# Mutating a two-helix minibinder against a phage protein

The starting design was a 63-residue minibinder that laid two helices against its target, a putative phiE125 gp8 family phage protein from Phreatobacter. All structures and binding effects were computed, not measured.

Target sequence: MSLIQTAPPAGEPLGLADLKAFLRLDGVEEDALVLSTAAAARAHLEAMTGRLFLRQGWRILRDAFPPTGRLTLPIGPILSLDAVTVAGEGGPVALAVDRFLLDGTAAPPRLAWRAGSMPQPAIPLAGIALDVTAGFGTAEDVPPSLLQALRLLTAHWFENRALIAVGHEVAVIPRMVEDLVAPFIMRRIA

Starting binder sequence: ESSEKLEEFFLIFVKILKSYLKRFEESDDEDDAERVEIAIIQIANIMRNFAEELEEEERKKKQ

Modelled complex:
């Protein structure tokens, strides 16, 4: 596992009241299902795009520092680089984070350093660890189109759950959701 | 009712997992595989929490 969550977000990007208003639900009987469905939809959209909705902590493991002096990151936005650790012969060695330049809002996010300036780790696999704070921030910081994609995907799964359960051909992701998230997908190659 | 809600959510989850396994088989993008693996773990935890919440609600109704 090259990605390890070190601090979960404080909650979910959409509250129950927002979701119930969108779904036109009046009672409380479906509250747990609505919340669980929305959490799954959020996790799915984060996987599709590489964009994390809410501020959270992650450790990114790589084998070594690339000789190019550049590294792209698989998740973002990156709000801060909190620590860099190299596996030394006597155990982990911390590197000063101010040796690195972070472009945390690029897609994908980029980390740079002076080429050739970084130590080689003492082990061949997972020799460096990058601890980051990632995500857009609070729910107010999330692009509105991503919040709308989340509402639509939640509603799609919630409203069609019985059809999905019996094996009817219902798209996992509606076209409208795909269109809303497409600008955020982290790809350098088409 | 509770078992029906859990079954329906479980089957949505299974469909999502099948789509992720297909992405793993077709993708050679290591970053994409990392993100999908994390999503699988998160969705499994969400499912467990949902099942536990429904069990607690049923327990309270019987008291």
């Amino acid at each position: 596992m090259s990605l390890i969550q070190t601090a979960p977000p404080a909650g979910e990007p959409l509250g129950l009241a927002d979701l119930k208003a969108f779904l036109r639900l009046d009672g409380v009987e479906e509250d747990a299902l609505v919340l669980s469905t929305a959490a799954a939809a959020r996790a799915h959209l984060e996987a599709m795009t590489g964009r994390l909705f809410l501020r959270q902590g992650w450790r990114i493991l790589r084998d070594a520092f690339p000789p190019t002096g550049r590294l792209t990151l698989p998740i973002g936005p990156i709000l801060s680089l909190d620590a860099v650790t190299v596996a030394g012969e006597g155990g982990p060695v911390a590197l000063a984070v101010d040796r690195f330049l972070l472009d945390g809002t690029a897609a994908p996010p980029r980390l740079a350093w002076r080429a050739g300036s970084m130590p080689q780790p003492a082990i061949p696999l997972a020799g460096i660890a990058l601890d980051v704070t990632a995500g857009f921030g609070t729910a107010e910081d999330v692009p509105p189109s991503l919040l709308q994609a989340l509402r639509l995907l939640t509603a799609h799964w919630f409203e069609n759950r019985a059809l999905i359960a019996v094996g009817h051909e219902v798209a996992v992701i509606p076209r409208m959701v795909e269109d809303l998230v497409a600008p955020f997908i982290m790809r350098r190659i088409a | 009712e509770s078992s029906e809600k859990l079954e329906e959510f479980f089957l949505i989850f299974v469909k999502i997992l099948k789509s992720y396994l297909k992405r793993f088989e077709e993708s050679d993008d290591e970053d994409d595989a990392e993100r999908v693996e994390i999503a699988i773990i998160q969705i499994a935890n969400i499912m467990r929490n949902f099942a536990e919440e429904l069990e607690e609600e049923e327990r309270k109704k019987k008291q």

The binder's first helix ran past target Trp157, Arg161 and His44. Its second followed the target helix from Ala32 to Ala47 and reached Trp58, Arg62 and Pro74. Below, mutated residues are always the binder's, and the residues they touched are the target's.

## Trial 1: Lys5 to Ile, Phe9 to Leu, Ile38 to Met

Lys5 had bonded to target Glu30 and the Glu29 backbone, Phe9 had covered Ser36, Thr37 and Ala40, and Ile38 had touched Leu3 and Trp58. The mutations were predicted to strengthen binding and were carried forward.

Ile5 met target Leu33, Leu9 made only glancing contacts, and Met38 settled among Glu46, Leu52, Trp58 and Ile75. Flexible methionine may have fitted this largely hydrophobic pocket better, though its effect was not isolated.

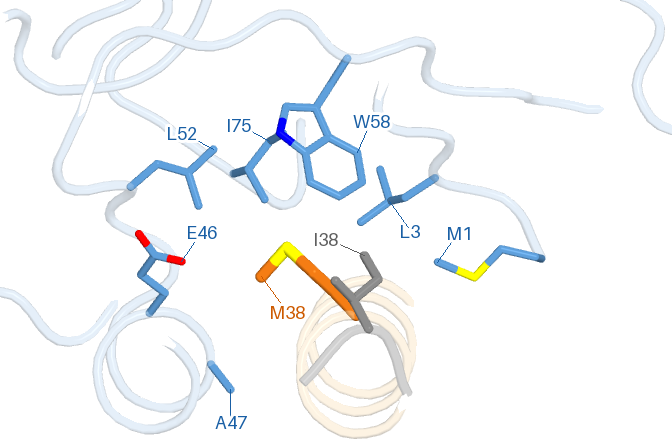
Ile38 to Met near target Leu52, Trp58 and Ile75, with the old side chain gray, the new one orange and target residues blue. Only one of the repeated predictions is pictured each time, with dashes for its possible hydrogen bonds; a bond that most other predictions lack is treated as absent in the text.

## Trial 2: Leu11 to Ile, Phe13 to Gln, Arg35 to Gln

Leu11 had touched target Ala165, and Phe13 had touched Ala40 and Trp157. Arg35 had lain against Ala47 and Gly50, hydrogen bonding to the Pro74 backbone. The variant ranked far worse than the running best. It could not be placed reliably, leaving the cause open.

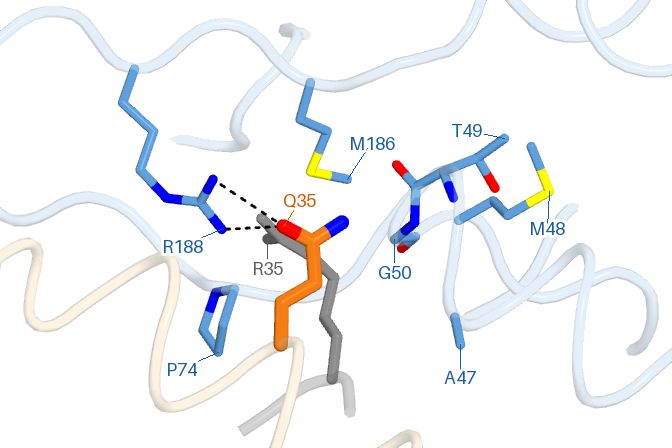
Arg35 to Gln near target Ala47, Gly50 and Pro74.

## Trial 3: Glu1 to Met, Ser2 to Asn, Arg35 to Gln

Glu1 and Ser2 had lacked steady partners, whereas Arg35 had held the target's Pro74 backbone. Predicted binding weakened sharply, again without a dependable pose. Arg35 was the likeliest cause, since glutamine is shorter and uncharged and might not reach that backbone.

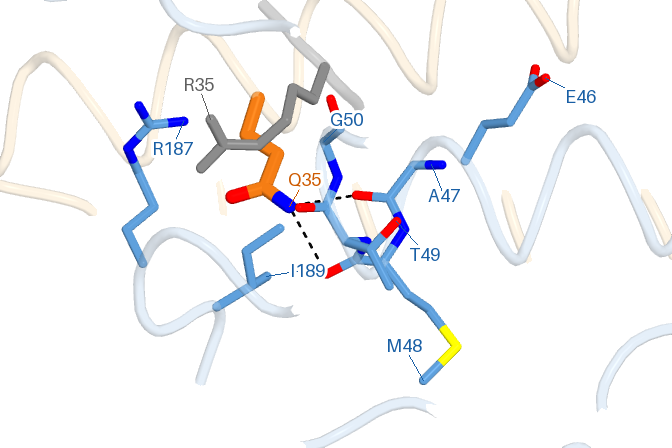
Arg35 to Gln beside target Glu46, Ala47 and Gly50.

## Trial 4: Lys15 to Ile

Lys15, on the first helix, had rested against target Ile164, Ala165 and Val172. Its replacement was predicted to be harmful. Ile15 kept Ile164 and Val172, but binder Ile12 lost target Ile164 and binder Phe13 lost Trp157. The branched side chain may have disturbed its neighbours' packing.

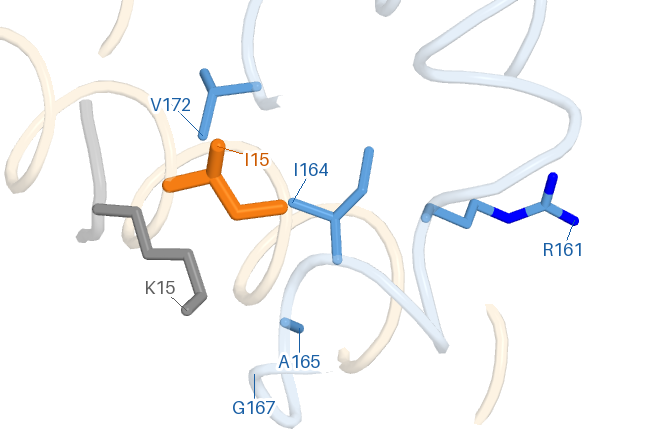
Lys15 to Ile near target Ile164, Ala165 and Val172.

## Trial 5: Leu11 to Arg, Glu34 to Arg, Arg35 to Lys

Leu11 had contacted target Ala165, Glu34 had bonded to Ser2 and Arg62, and Arg35 to Pro74. The variant came out far behind in the prediction, its placement uncertain. Arg34 may have repelled target Arg62, and lysine lacks arginine's broad hydrogen-bonding group.

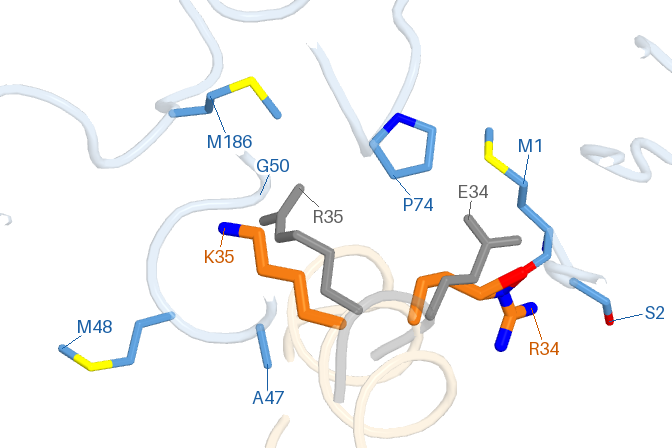
Arg35 to Lys and Glu34 to Arg near target Ser2, Ala47 and Pro74.

## Trial 6: Asp32 to Glu, Ile41 to Lys, Ile43 to Leu

On the second helix, Asp32 had made no lasting contact, Ile41 had touched target Met1, and Ile43 had touched Ala40. This combination ranked better and became the running best.

Glu32 stayed free, Lys41 grazed Met1 and Leu43 kept Ala40, which explained little. Binder Arg35 gained a hydrogen bond to the target's Ala47 backbone, perhaps reflecting a better-seated helix.

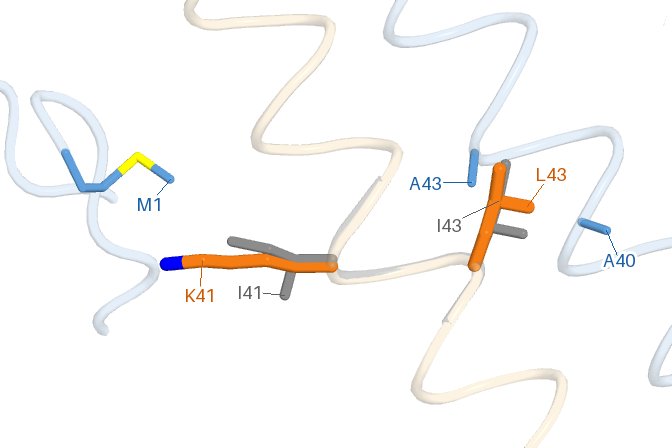
Ile43 to Leu and Ile41 to Lys near target Met1, Ala40 and Ala43.

## Trial 7: Asp28 to Gly, Arg35 to Gln, Phe50 to His

Loop residue Asp28 had brushed target Arg188, Arg35 had bridged Ala47 and Pro74, and Phe50 had covered Ala32, Leu33 and Ser36. The variant was predicted to bind far worse. No trustworthy pose emerged, possibly because both ends of the second helix lost support.

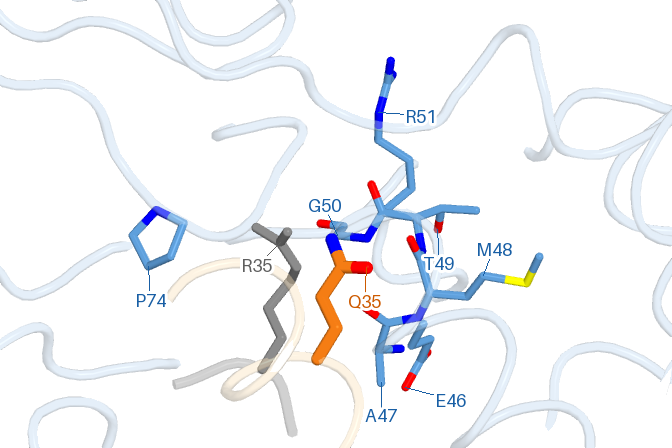
Arg35 to Gln near target Ala47 and Pro74, with the variant laid onto the earlier design's pose.

## Trial 8: Arg35 to Phe, Glu37 to Leu, Lys41 to Ile

Arg35 had bonded to target Ala47 and Pro74, while Glu37 and Lys41 had only skimmed Met1. These hydrophobic replacements ranked far worse and left the binder's position unresolved. A phenyl ring cannot donate hydrogen bonds to backbone carbonyls, which probably mattered.

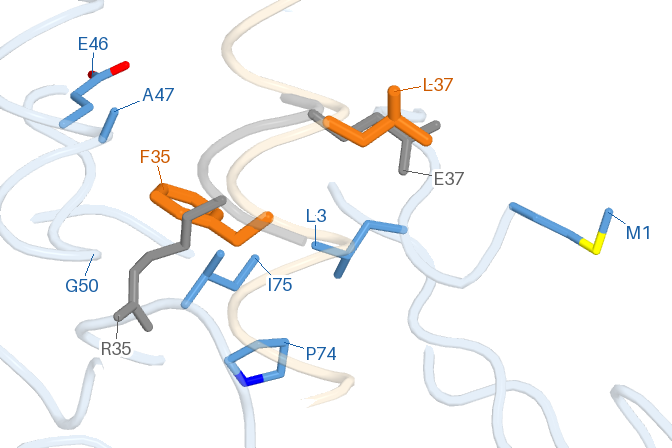
Arg35 to Phe and Glu37 to Leu near target Met1, Ala47 and Pro74.

## Trial 9: Leu11 to Asp, Ile12 to Leu, Tyr20 to Arg

Leu11 had met target Ala165, Ile12 had nestled among Trp157, Arg161 and Ile164, and Tyr20 had hydrogen bonded to His44. Together the mutations were predicted to weaken binding.

Asp11 put a charge against nonpolar Ala165, Leu12 lost Arg161, and Arg20 touched His44 and Met48 without the hydrogen bond. Any of these could have contributed.

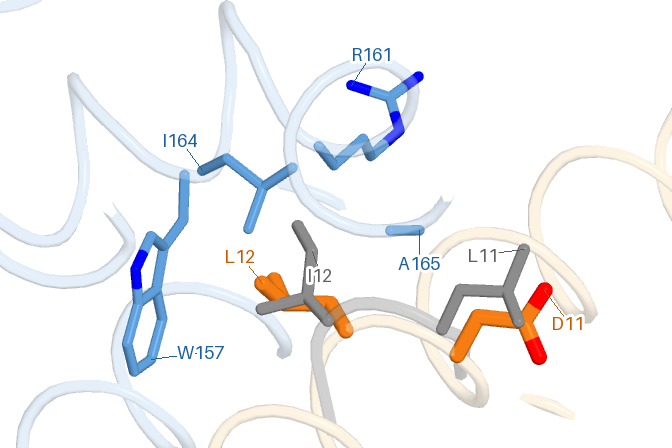
Ile12 to Leu and Leu11 to Asp near target Trp157, Ile164 and Ala165.

## Trial 10: Asp29 to Gln, Arg35 to Phe, Met38 to His

Asp29 had touched target Arg188, Arg35 had held Ala47 and Pro74, and Met38 had filled the Trp58 pocket. The prediction put this variant far behind.

The binder shifted, with Phe35 taking the pocket and His38 lying against target Gln5 and Trp58. Binder Glu8 lost its salt bridge to Arg161, suggesting that the rearrangement cost the first helix too.

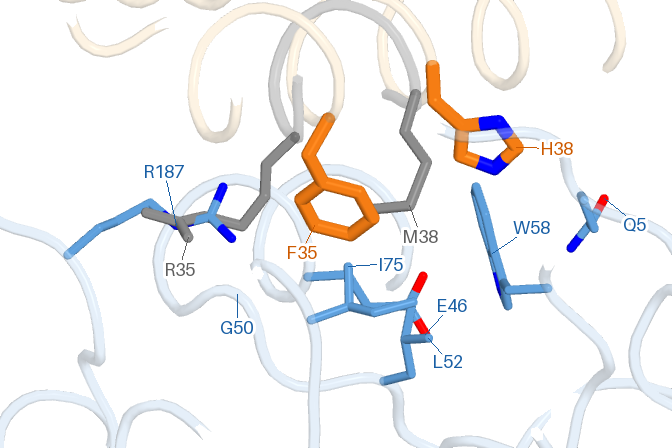
Arg35 to Phe and Met38 to His near target Gln5, Leu52 and Trp58.

## Trial 11: Glu34 to Tyr, Arg35 to Gly, Glu37 to Ile

Glu34 had paired with target Arg62, Arg35 had bonded to Ala47 and Pro74, and Glu37 had grazed Met1. The set was predicted to be very harmful, and no reliable pose was found. Losing those polar groups was a plausible cause, and glycine can also destabilize helices.

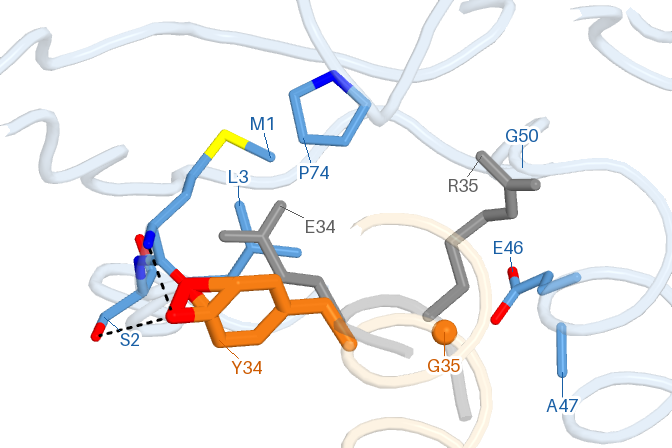
Glu34 to Tyr and Arg35 to Gly near target Ser2, Ala47 and Pro74.

## Trial 12: Ile5 to Trp, Arg35 to Leu, Met38 to Tyr

Ile5 had touched target Leu33, Arg35 had linked Ala47 and Pro74, and Met38 had occupied the Trp58 pocket. The variant ranked far worse.

Trp5 added target Glu30, but Leu35 retained only Gly50, and Tyr38 hydrogen bonded to Glu46 while losing Leu52 and Ile75. The new contacts apparently could not replace the backbone bonds and pocket packing.

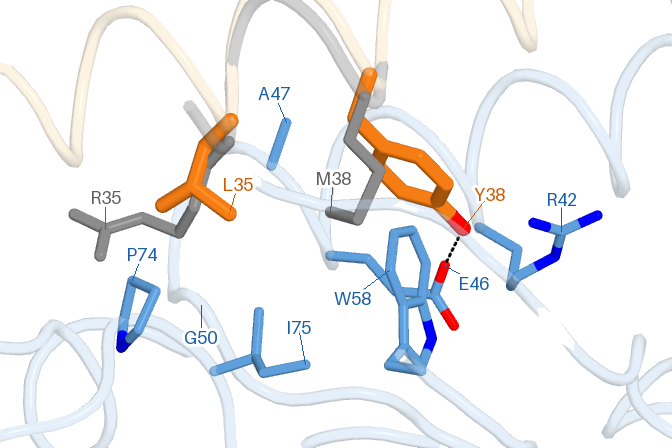
Arg35 to Leu and Met38 to Tyr near target Glu46, Gly50 and Trp58.

## Trial 13: Glu8 to Lys, Asp31 to Asn, Glu53 to Asp

Glu8 and Asp31 had formed salt bridges with target Arg161 and Arg62 respectively, and Glu53 had touched Ala32. Binding was predicted to weaken. Asn31 hydrogen bonded to Thr72, but both bridges vanished and Asp53 lost contact. The target's arginines seemed to prefer acidic partners.

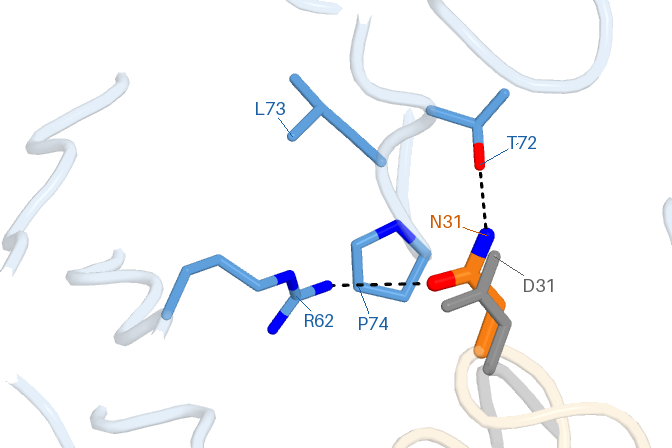
Asp31 to Asn near target Arg62, Thr72 and Pro74.

## Trial 14: Glu34 to Ala, Glu37 to Leu, Phe50 to His

Glu34 had bonded to target Ser2 and Arg62, Glu37 had brushed Met1, and Phe50 had covered Ala32, Leu33 and Ser36. This design was predicted to bind worse. Ala34 touched just Met1 and Leu3, and His50 kept only Ser36, now hydrogen bonded. The lost salt bridge or reduced hydrophobic cover could have been responsible.

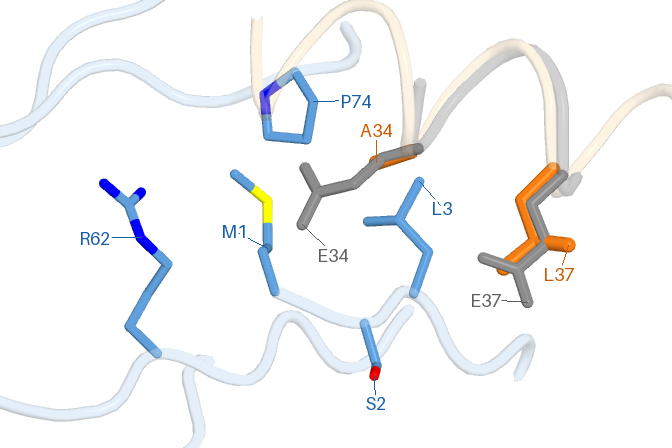
Glu34 to Ala and Glu37 to Leu near target Ser2, Leu3 and Arg62.

## Trial 15: Asp29 to Glu

Asp29, in the loop between the helices, had leaned on target Arg188. The longer acid came out behind in the prediction. Glu29 touched the same residue, so the contacts offered no explanation.

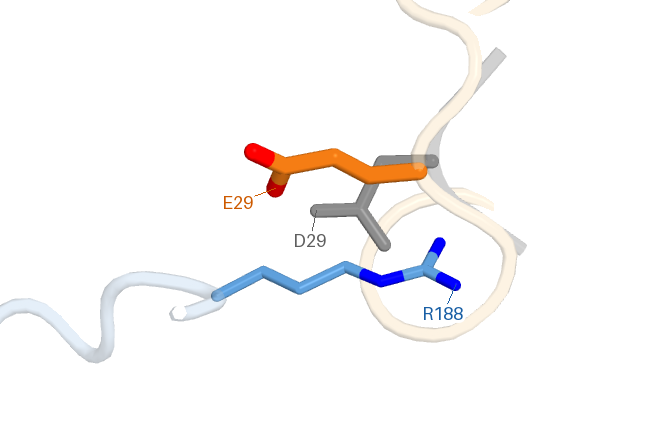
Asp29 to Glu beside target Arg188.

## Trial 16: Arg35 to Tyr, Glu37 to Lys, Phe50 to Val

Arg35 had gripped target Ala47 and Pro74, Glu37 had skimmed Met1, and Phe50 had lain over the Leu33 patch. The variant ranked far worse, with no convincing placement. Tyrosine probably could not reproduce arginine's bonds, and valine offered less surface than phenylalanine.

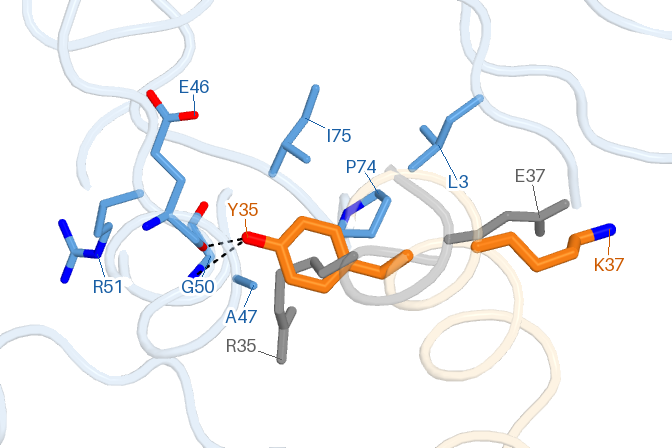
Arg35 to Tyr and Glu37 to Lys near target Leu3, Ala47 and Pro74.

## Trial 17: Lys61 to Ala

Lys61, near the binder's C-terminus, had no regular target partner. The mutation was predicted to be harmless, ranking about level with the running best, and was not kept. Ala61 also made no steady contact, consistent with a position outside the interface.

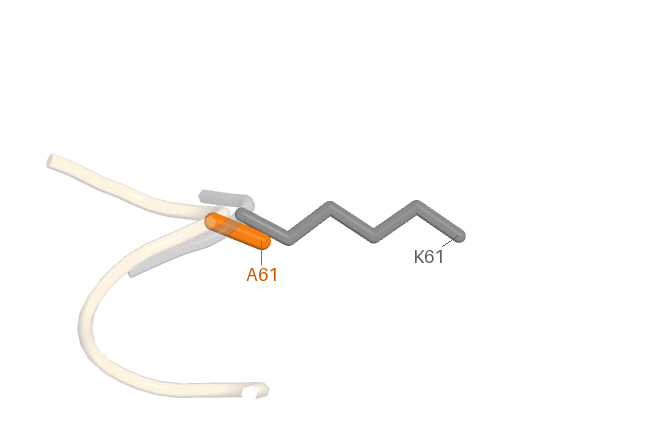
Lys61 to Ala, with no target residue close enough to draw.

## Trial 18: Phe13 to Gln

Phe13 no longer had a steady target contact in the running best. Glutamine came out ahead in the prediction and was kept.

Gln13 hydrogen bonded to target His44 and lay against Trp157, while binder Leu9 gained Ser36 and Thr37, and binder Ile16 gained Val172. The amide probably helped seat the first helix. This mutation had also been part of trial 2, where the loss of Arg35 may have masked any benefit.

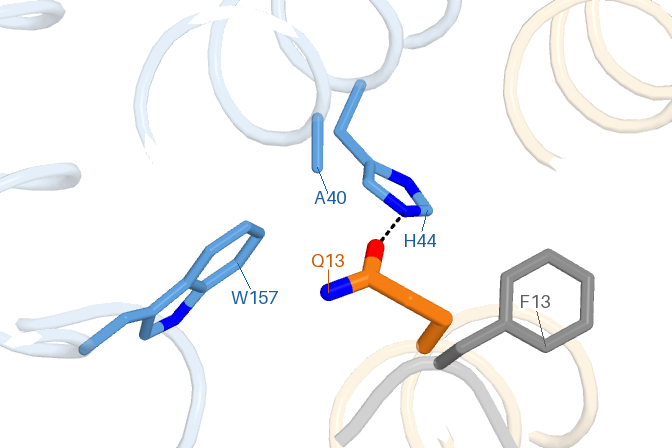
Phe13 to Gln near target Ala40, His44 and Trp157.

## The final design and what the target wants

The overall best combined the mutations of trials 1, 6 and 18. It ranked far better than the start, with a confidently predicted interface.

Final binder sequence: ESSEILEELFLIQVKILKSYLKRFEESDDEDEAERVEMAIKQLANIMRNFAEELEEEERKKKQ

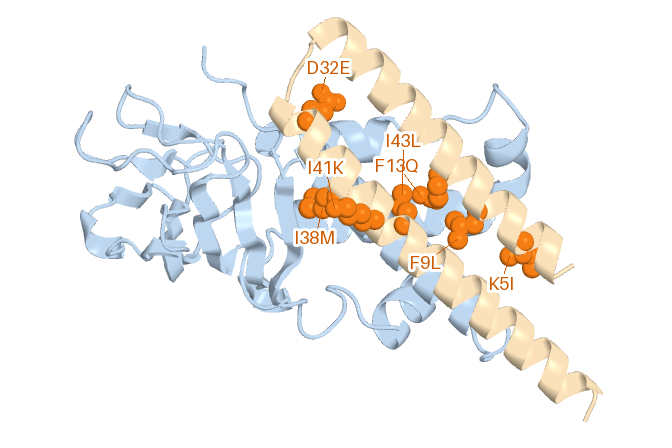
The final complex, with the target pale blue, the binder pale orange and side chains that differ from the start as orange spheres.

The predictions most consistently favored arginine at binder position 35, hydrogen bonded to the backbone of target Ala47 and Pro74. Every variant lacking it ranked far worse, although it was never mutated alone. They also favored acids at binder positions 8 and 34, facing target Arg161 and Arg62.

For packing, the favored binder placed Met38 in the target's Trp58 pocket, Ile12 against Trp157, and Ile5, Leu9, Leu43 and Phe50 along the target helix bearing Leu33 and Ala40, though this evidence came from grouped mutations. Binder Gln13 and Tyr20 supplied hydrogen bonds to target His44. Single mutations supported Gln13 over phenylalanine, Lys15 over isoleucine and Asp29 over glutamate.

The predictions argued against replacing binder Arg35, putting positive charges opposite the target's arginines, or exchanging binder Met38 for a ring or Phe50 for a smaller side chain.